The target was capsule biosynthesis protein CapA from Rivihabitans pingtungensis.

Target sequence: MLLDIRQARQRDRADLVIPVMHWGWEHETRASERQKALARRMIDAGAGADAVVGGHPHVTQEIEIYRGKPVIYSLGNFVFDGFDDPLNNTGWLLRLELDKAGVVSSRIVVAKIDREGTPHPAPQAASACWERGQAAPVDCRGR

Starting binder: GDDYLDALILMKDGKITEREFPREDDGDEEARRRRRRHLIRARPYKGKDGIRVELDPNYATEEHAEEFKRIQ

Modelled complex:
């Protein structure tokens, strides 16, 4: 994966590279130390990542701003069947604005999956908004 | 371990592309369909300024994705 990022930058001359990861433990609401170490390595690499986005735990996991670059550890679920646990029925639709220097902004739209398996926007739920230069995201509500 | 790189989202010359990394055990069509239902998908969209992309946590049909956007 580090070699793949470097090749996209150096051989393919990509302006921006964002790895999408399958990682972590199912149902864990916090990123593991392994996830954190790997994300930080991908950003620290010489021709490294501009952001990192992950999934697989089937619950949302936190956002970290590492060296000015966003890491979204898990987006949770957006369309998926049959979970009784409300945490499994929450997903983040991630909207990014990009330029040649990296991610300009990120915005989370919270989705809740109903009993029929259909996702609906949850605009009153706590969310995360971030602009390049900010040390941490803020709640999108009131923006 | 069991950490996989599912894809790279790339931008070059203002264009967004997605480079997928298939797993070696994606041997039949049903296994591939099952895996894609759990993939994060990147979809470019037009915005007021700059280049914009949306990522969602599971593969959804285009009908589900469009319906979700209409509700917003």
């Amino acid at each position: 994966m580090l070699l793949d990022i470097r090749q996209a930058r150096q051989r393919d001359r990509a302006d921006l590279v964002i790895p999408v990861m399958h990682w972590g433990w199912e149902h864990e609401t916090r990123a593991s130390e392994r996830q954190k170490a790997l994300a930080r390595r991908m950003i620290d690499a010489g021709a490294g990542a501009d952001a990192v986005v992950g999934g697989h735990p089937h619950v949302t996991q936190e956002i970290e701003i590492y060296r000015g670059k966003p890491v979204i550890y898990s987006l949770g679920n957006f369309v998926f069947d049959g979970f009784d646990d409300p945490l499994n029925n929450t997903g983040w639709l991630l909207r990014l604005e990009l330029d040649k220097a990296g991610v300009v902004s990120s915005r989370i739209v919270v989705a809740k999956i109903d009993r029929e398996g259909t996702p609906h926007p949850a605009p009153q739920a706590a969310s995360a908004c971030w602009e390049r230069g900010q040390a941490a995201p803020v709640d999108c509500r009131g923006r | 371990g069991d950490d996989y790189l599912d894809a790279l989202i790339l931008m070059k010359d203002g264009k967004i592309t997605e480079r997928e990394f298939p797993r070696e055990d994606d041997g039949d069509e049903e296994a591939r369909r099952r895996r894609r239902r759990h993939l994060i998908r990147a979809r470019p969209y037009k915005g007021k300024d700059g280049i914009r992309v949306e990522l969602d946590p599971n593969y959804a049909t285009e009908e589900h994705a469009e319906e979700f956007k209409r509700i917003q």

Every structure and binding effect described here was predicted by computation, not measured.

The first candidate combined the binder edits Glu54→Thr and Pro57→Ile. Glu54 had a salt bridge to the target's Arg95, and Pro57 lay against target residues Leu75 through Phe78. By the model's reckoning, the variant bound more strongly than the starting design, and it became the current lead. Thr54 hydrogen-bonded to the target's Glu97, while Ile57 nestled among its Val53, Leu75 and Leu94 and made a backbone hydrogen bond with Leu94. The binder strand had shifted register by two residues. Replacing proline, which lacks a backbone NH, plausibly helped the strands pair, though neither edit was tried alone.

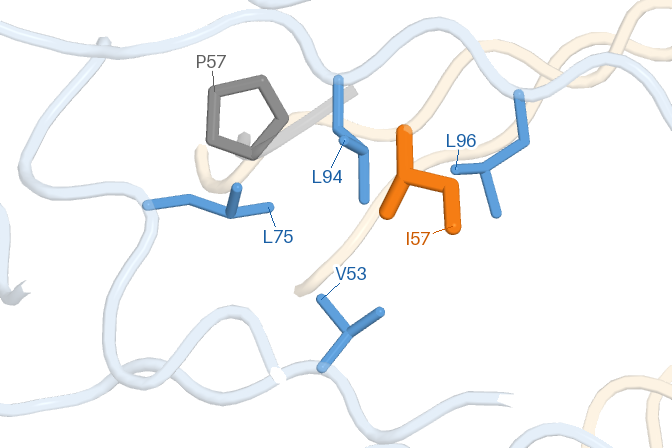
Pro57→Ile near target Val53, Leu75 and Leu94, with the old binder laid onto the new pose, the old side chain gray, the new one orange and target residues blue. Here and below, any dashes link polar atoms that lie close in one sampled model; the text goes by what most predictions agree on, which may be fewer bonds.

Next came Asp6→Glu and Met11→Leu. Asp6 paired with the target's Val20, and Met11 reached its Leu16, Leu98 and Asp99. Set against the current lead, this was an equivalent binder in the prediction, and it was not kept. Glu6 added contact with target His22; Leu11 lost Leu98 and Asp99. Both retained their backbone pairing, which may have mattered more.

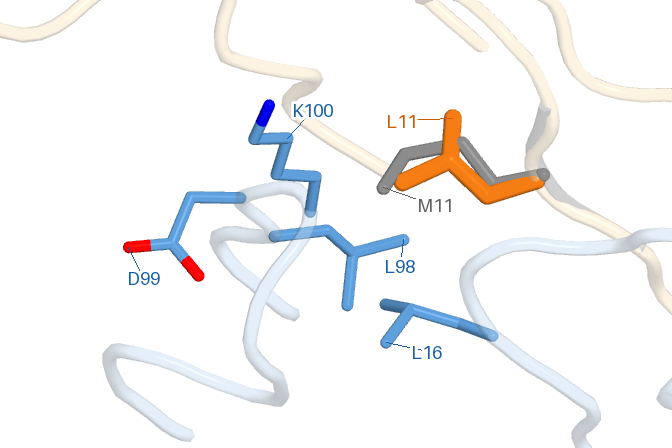
Met11→Leu beside target Leu16, Leu98 and Asp99.

Leu8→Tyr and Leu55→Ala altered binder leucines that touched, respectively, the target's Asp4, Ile5 and Pro19 and its Leu96 and Leu98. As far as predicted binding went, the pair was neutral, so the lead stood. Tyr8 gave up Asp4 but reached target Ala8 and Val17. Ala55 kept only its backbone bond to Leu96. Either that leucine contributed little or the tyrosine compensated.

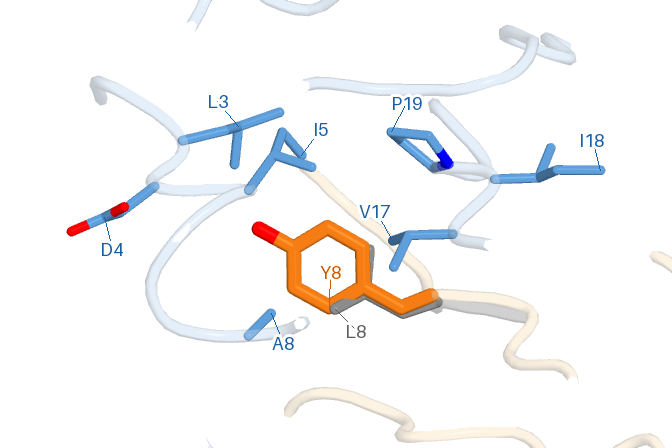
Leu8→Tyr near target Ile5, Ala8, Val17 and Pro19.

Ala7→Glu came with Gln72→Val. Ala7 met the target's Val20 only through the backbone, and Gln72 grazed its Leu93 and Arg95. The model rated the variant level with the current lead, which stayed. Glu7 now leaned on Val20 and Val72 on Leu93, apparently to little effect.

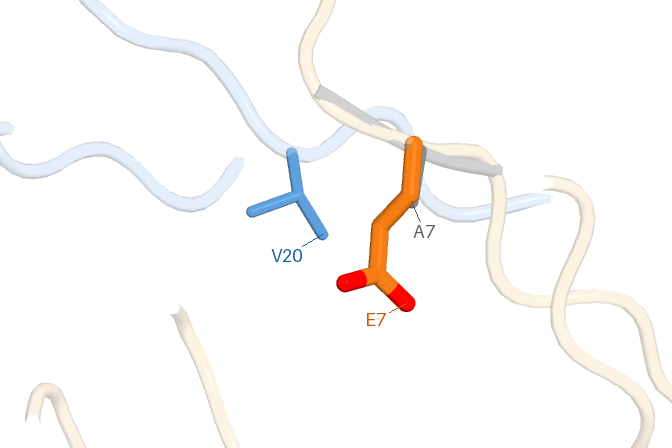
Ala7→Glu beside target Val20.

Another candidate joined Ala7→Lys, at the same position opposite target Val20, with Asn58→Val, where the asparagine touched target Phe78. It was predicted to bind more strongly and became the current lead. Lys7 rested against Val20, and Val58 contacted both Phe78 and the target's Leu93. Valine favors strands and suits such nonpolar neighbors. Since Glu7 had made the same Val20 contact without benefit, Val58 seemed the likelier cause, but it was not isolated.

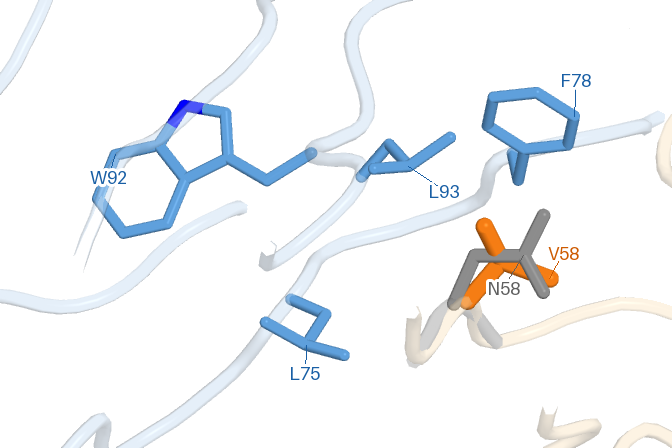
Asn58→Val near target Phe78 and Leu93.

Leu10→Phe was paired with Tyr59→Gly. Leu10 touched the target's Ala8 and Val17, while Tyr59 lay along its Gly55, His56 and Gly76 and hydrogen-bonded to the His56 backbone. For modelled binding the pair was detrimental, and it was dropped. Phe10 added target Asp12 and Ala14, but Gly59 made only backbone bonds, to target Phe78 and Val79. Losing the ring and loosening the strand probably outweighed those gains.

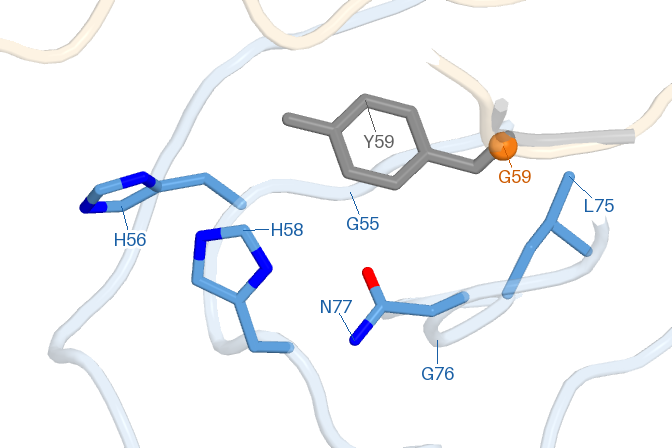
Tyr59→Gly near target Gly55, His56 and Gly76.

Asp56→Glu and Ala60→Met lengthened two binder side chains. Asp56 had a salt bridge to target Arg95, and Ala60 touched target Val79. By the model's estimate, the variant bound as well as the current lead and did not replace it. Glu56 preserved the bridge and Met60 also reached target Phe78, so extra length seemed merely tolerated.

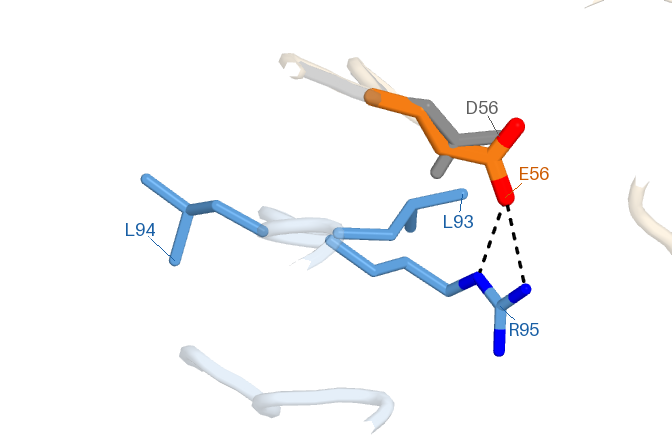
Asp56→Glu beside target Leu93 and Arg95.

Tyr4→Gln accompanied Ile57→Leu. Tyr4 lay against the target's His22 and hydrogen-bonded to it; Ile57 sat among its Val53, Leu75 and Leu94. Compared with the current lead, this was a weaker predicted binder and was discarded. Gln4 retained only backbone pairing, and Leu57 lost Val53 and Leu75. Isoleucine's branching near the backbone may have fitted that patch better, although the missing ring could equally explain the decline.

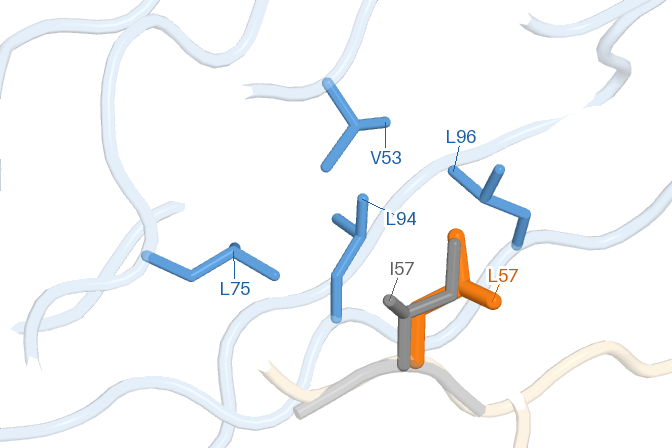
Ile57→Leu near target Val53, Leu75 and Leu94.

Asp6→Glu returned with Leu55→Phe. Asp6 paired with target Val20, and Leu55 touched target Leu96 and Leu98. The computed effect on binding was neutral, leaving the lead unchanged. Both new residues kept the same partners, suggesting that position 55 had room for a phenyl ring but gained nothing from it.

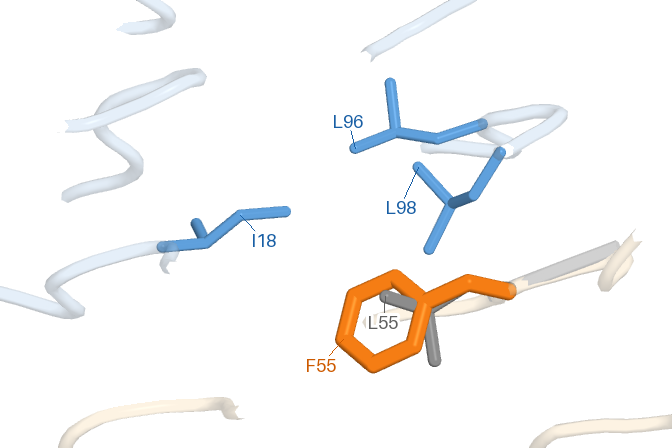
Leu55→Phe near target Leu96 and Leu98.

Lys12→Glu was then tried with Leu55→Trp. Lys12 rested against the target's Arg13, and Leu55 against its Leu96 and Leu98. The model judged the variant a far weaker binder, and it was set aside. Glu12 only skimmed target Asp12, Arg13 and Asp15, while Trp55 lost Leu98. An acid near two aspartates may have been repelled, and tryptophan may have been too bulky where alanine and phenylalanine had been accepted.

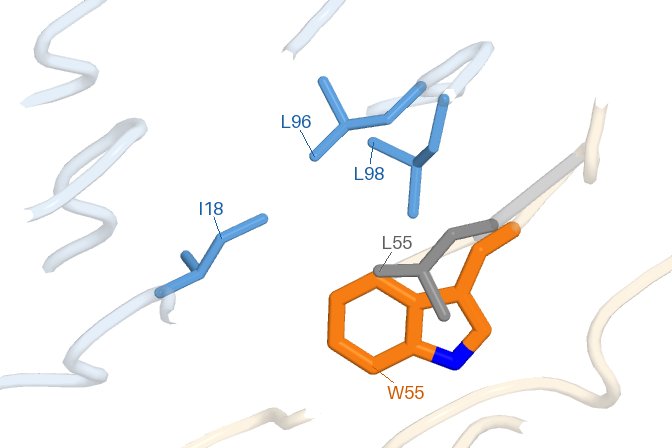
Leu55→Trp near target Ile18, Leu96 and Leu98.

The following candidate carried Ile9→Leu and His38→Phe. Both original residues touched the target's Val20, and His38 also hydrogen-bonded to its Gly54 backbone. Against the current lead, predicted binding was equivalent, so neither edit was kept. Leu9 preserved the contacts of Ile9. Phe38 lost the hydrogen bond but spread onto target Met21, Gly55 and Leu75, perhaps an even trade.

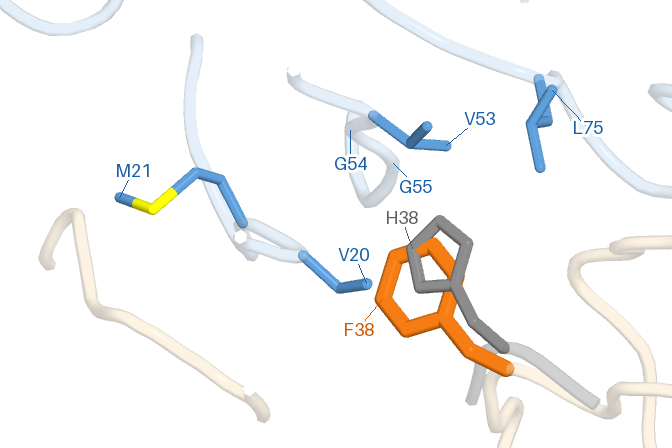
His38→Phe near target Val20, Met21, Gly54 and Leu75.

Asp2→Glu and Asp6→Leu edited the binder's N-terminal end, where Asp2 brushed target His22 and Asp6 paired with target Val20. For predicted binding they were neutral, and the lead remained. Glu2 stayed peripheral. Leu6 kept the pairing and added side-chain contact with the target's Val20, Met21 and His22, again suggesting that the backbone mattered most here.

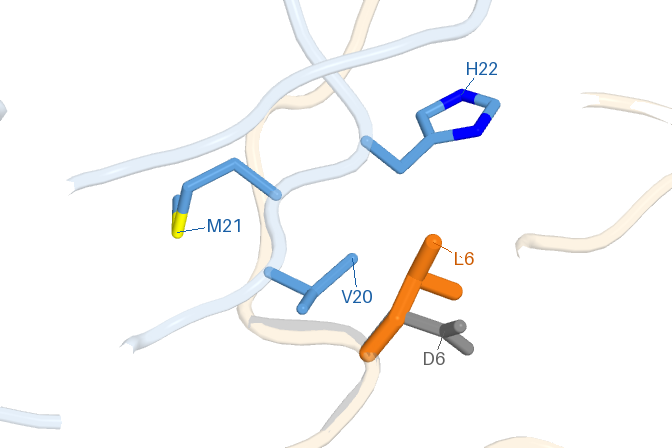
Asp6→Leu beside target Val20, Met21 and His22.

His38→Phe reappeared with Phe68→Leu. His38 contacted target Val20 and Gly54, and Phe68, in a binder helix, touched target Leu93. The model again found binding on a par with the current lead, which was retained. Phe38 repeated its trade and Leu68 still reached Leu93, so a ring seemed unnecessary at position 68.

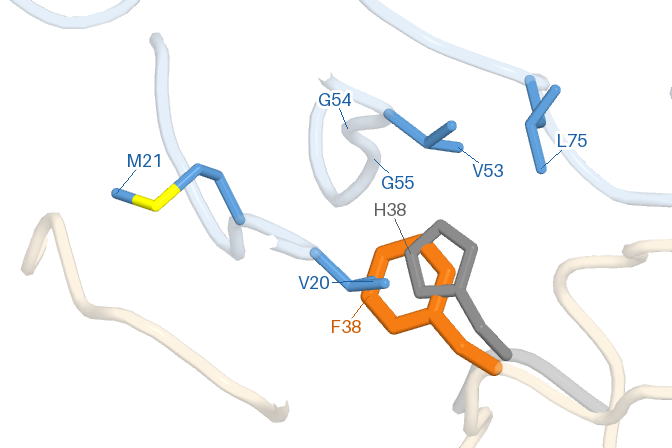
His38→Phe near target Val20, Gly54, Gly55 and Leu75.

Asp3→Ser was combined with Ile9→Lys. Asp3, in a binder loop, formed a salt bridge with the target's Arg34, touched its Trp23 and hydrogen-bonded to its Gly24 backbone. Ile9 paired with target Ile18 and touched Val20. Relative to the current lead, the variant was expected to bind more weakly and was dropped. Ser3 made only glancing contacts, and Lys9 kept the pairing but left Val20. Either the lost charge pair or the lost nonpolar contact could have been responsible.

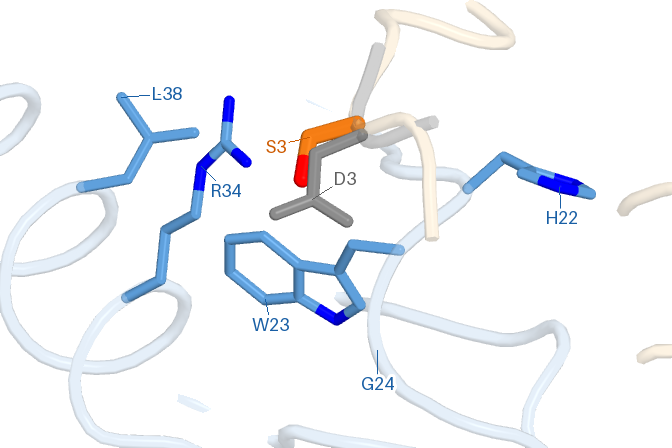
Asp3→Ser near target Trp23, Gly24 and Arg34.

Tyr4→Phe went with Leu55→Trp. Tyr4 hydrogen-bonded to target His22, and Leu55 lay against target Leu96 and Leu98. The pair was detrimental to predicted binding and was not adopted. Phe4 kept ring contact but lost the side-chain hydrogen bond, which had also vanished from both Phe38 candidates without net cost. Trp55 kept both leucines and added target Ile18, so its contacts did not explain the decline, though bulk remained a suspect.

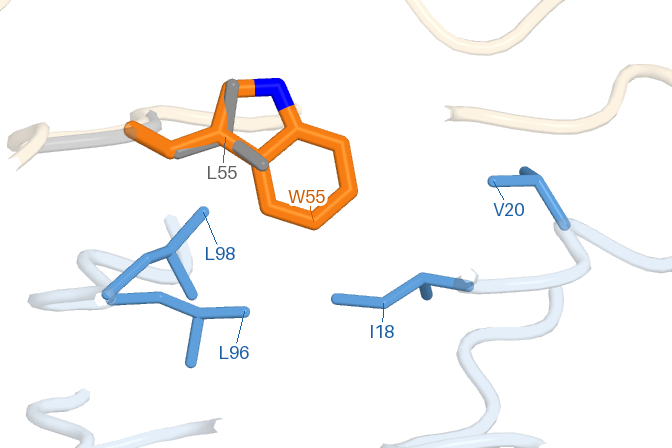
Leu55→Trp beside target Ile18, Val20, Leu96 and Leu98.

Asp6→Phe was tried with Glu67→Met. Asp6 paired with the target's Val20, and Glu67 touched its Pro119. By the model's reckoning, the variant bound more weakly, so the lead held. Met67 added target Val79. Phe6 met target Met1 and Met21 but lost its backbone bond, and the binder's Tyr4 lost its pairing with His22. The ring probably unseated a strand end that glutamate and leucine had left intact.

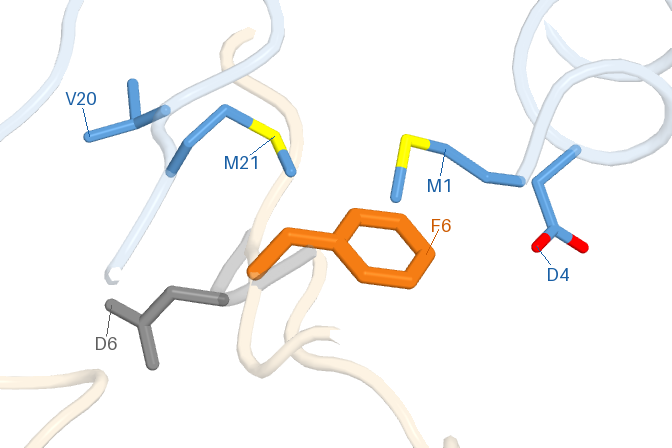
Asp6→Phe near target Met1, Val20 and Met21.

The best design overall was the fifth candidate, carrying Ala7→Lys, Glu54→Thr, Pro57→Ile and Asn58→Val. It was predicted to bind far better than the start, with a confidently modelled interface.

Final binder: GDDYLDKLILMKDGKITEREFPREDDGDEEARRRRRRHLIRARPYKGKDGIRVTLDIVYATEEHAEEFKRIQ

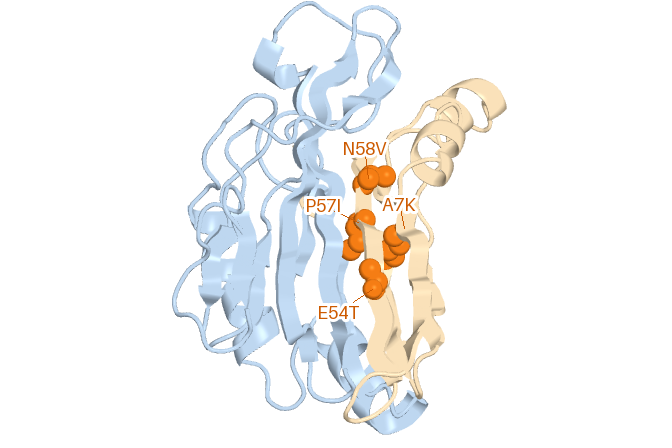
The final complex, with the target pale blue, the binder pale orange and side chains that differ from the start shown as orange spheres.

On this target, the predictions favored backbone pairing along two binder strands: residues 4–11 against target Asp15–His22, and residues 53–57 against target Leu94–Leu98. The improving candidates brought in β-branched side chains, with Thr54 by target Glu97, Ile57 in its Val53, Leu75 and Leu94 patch, and Val58 by its Phe78 and Leu93. The binder features that seemed worth keeping were an acid at 3 facing target Arg34, tyrosines at 4 and 59, an aliphatic residue at 9 and an acid at 56 facing target Arg95. Binder positions 8, 11, 38, 60 and 68 tolerated the swaps tried.

The predictions argued against proline or leucine at 57, tryptophan at 55, phenylalanine at 6, glycine at 59 and an acid at 12. Because edits always came in pairs, each of these preferences remained an inference.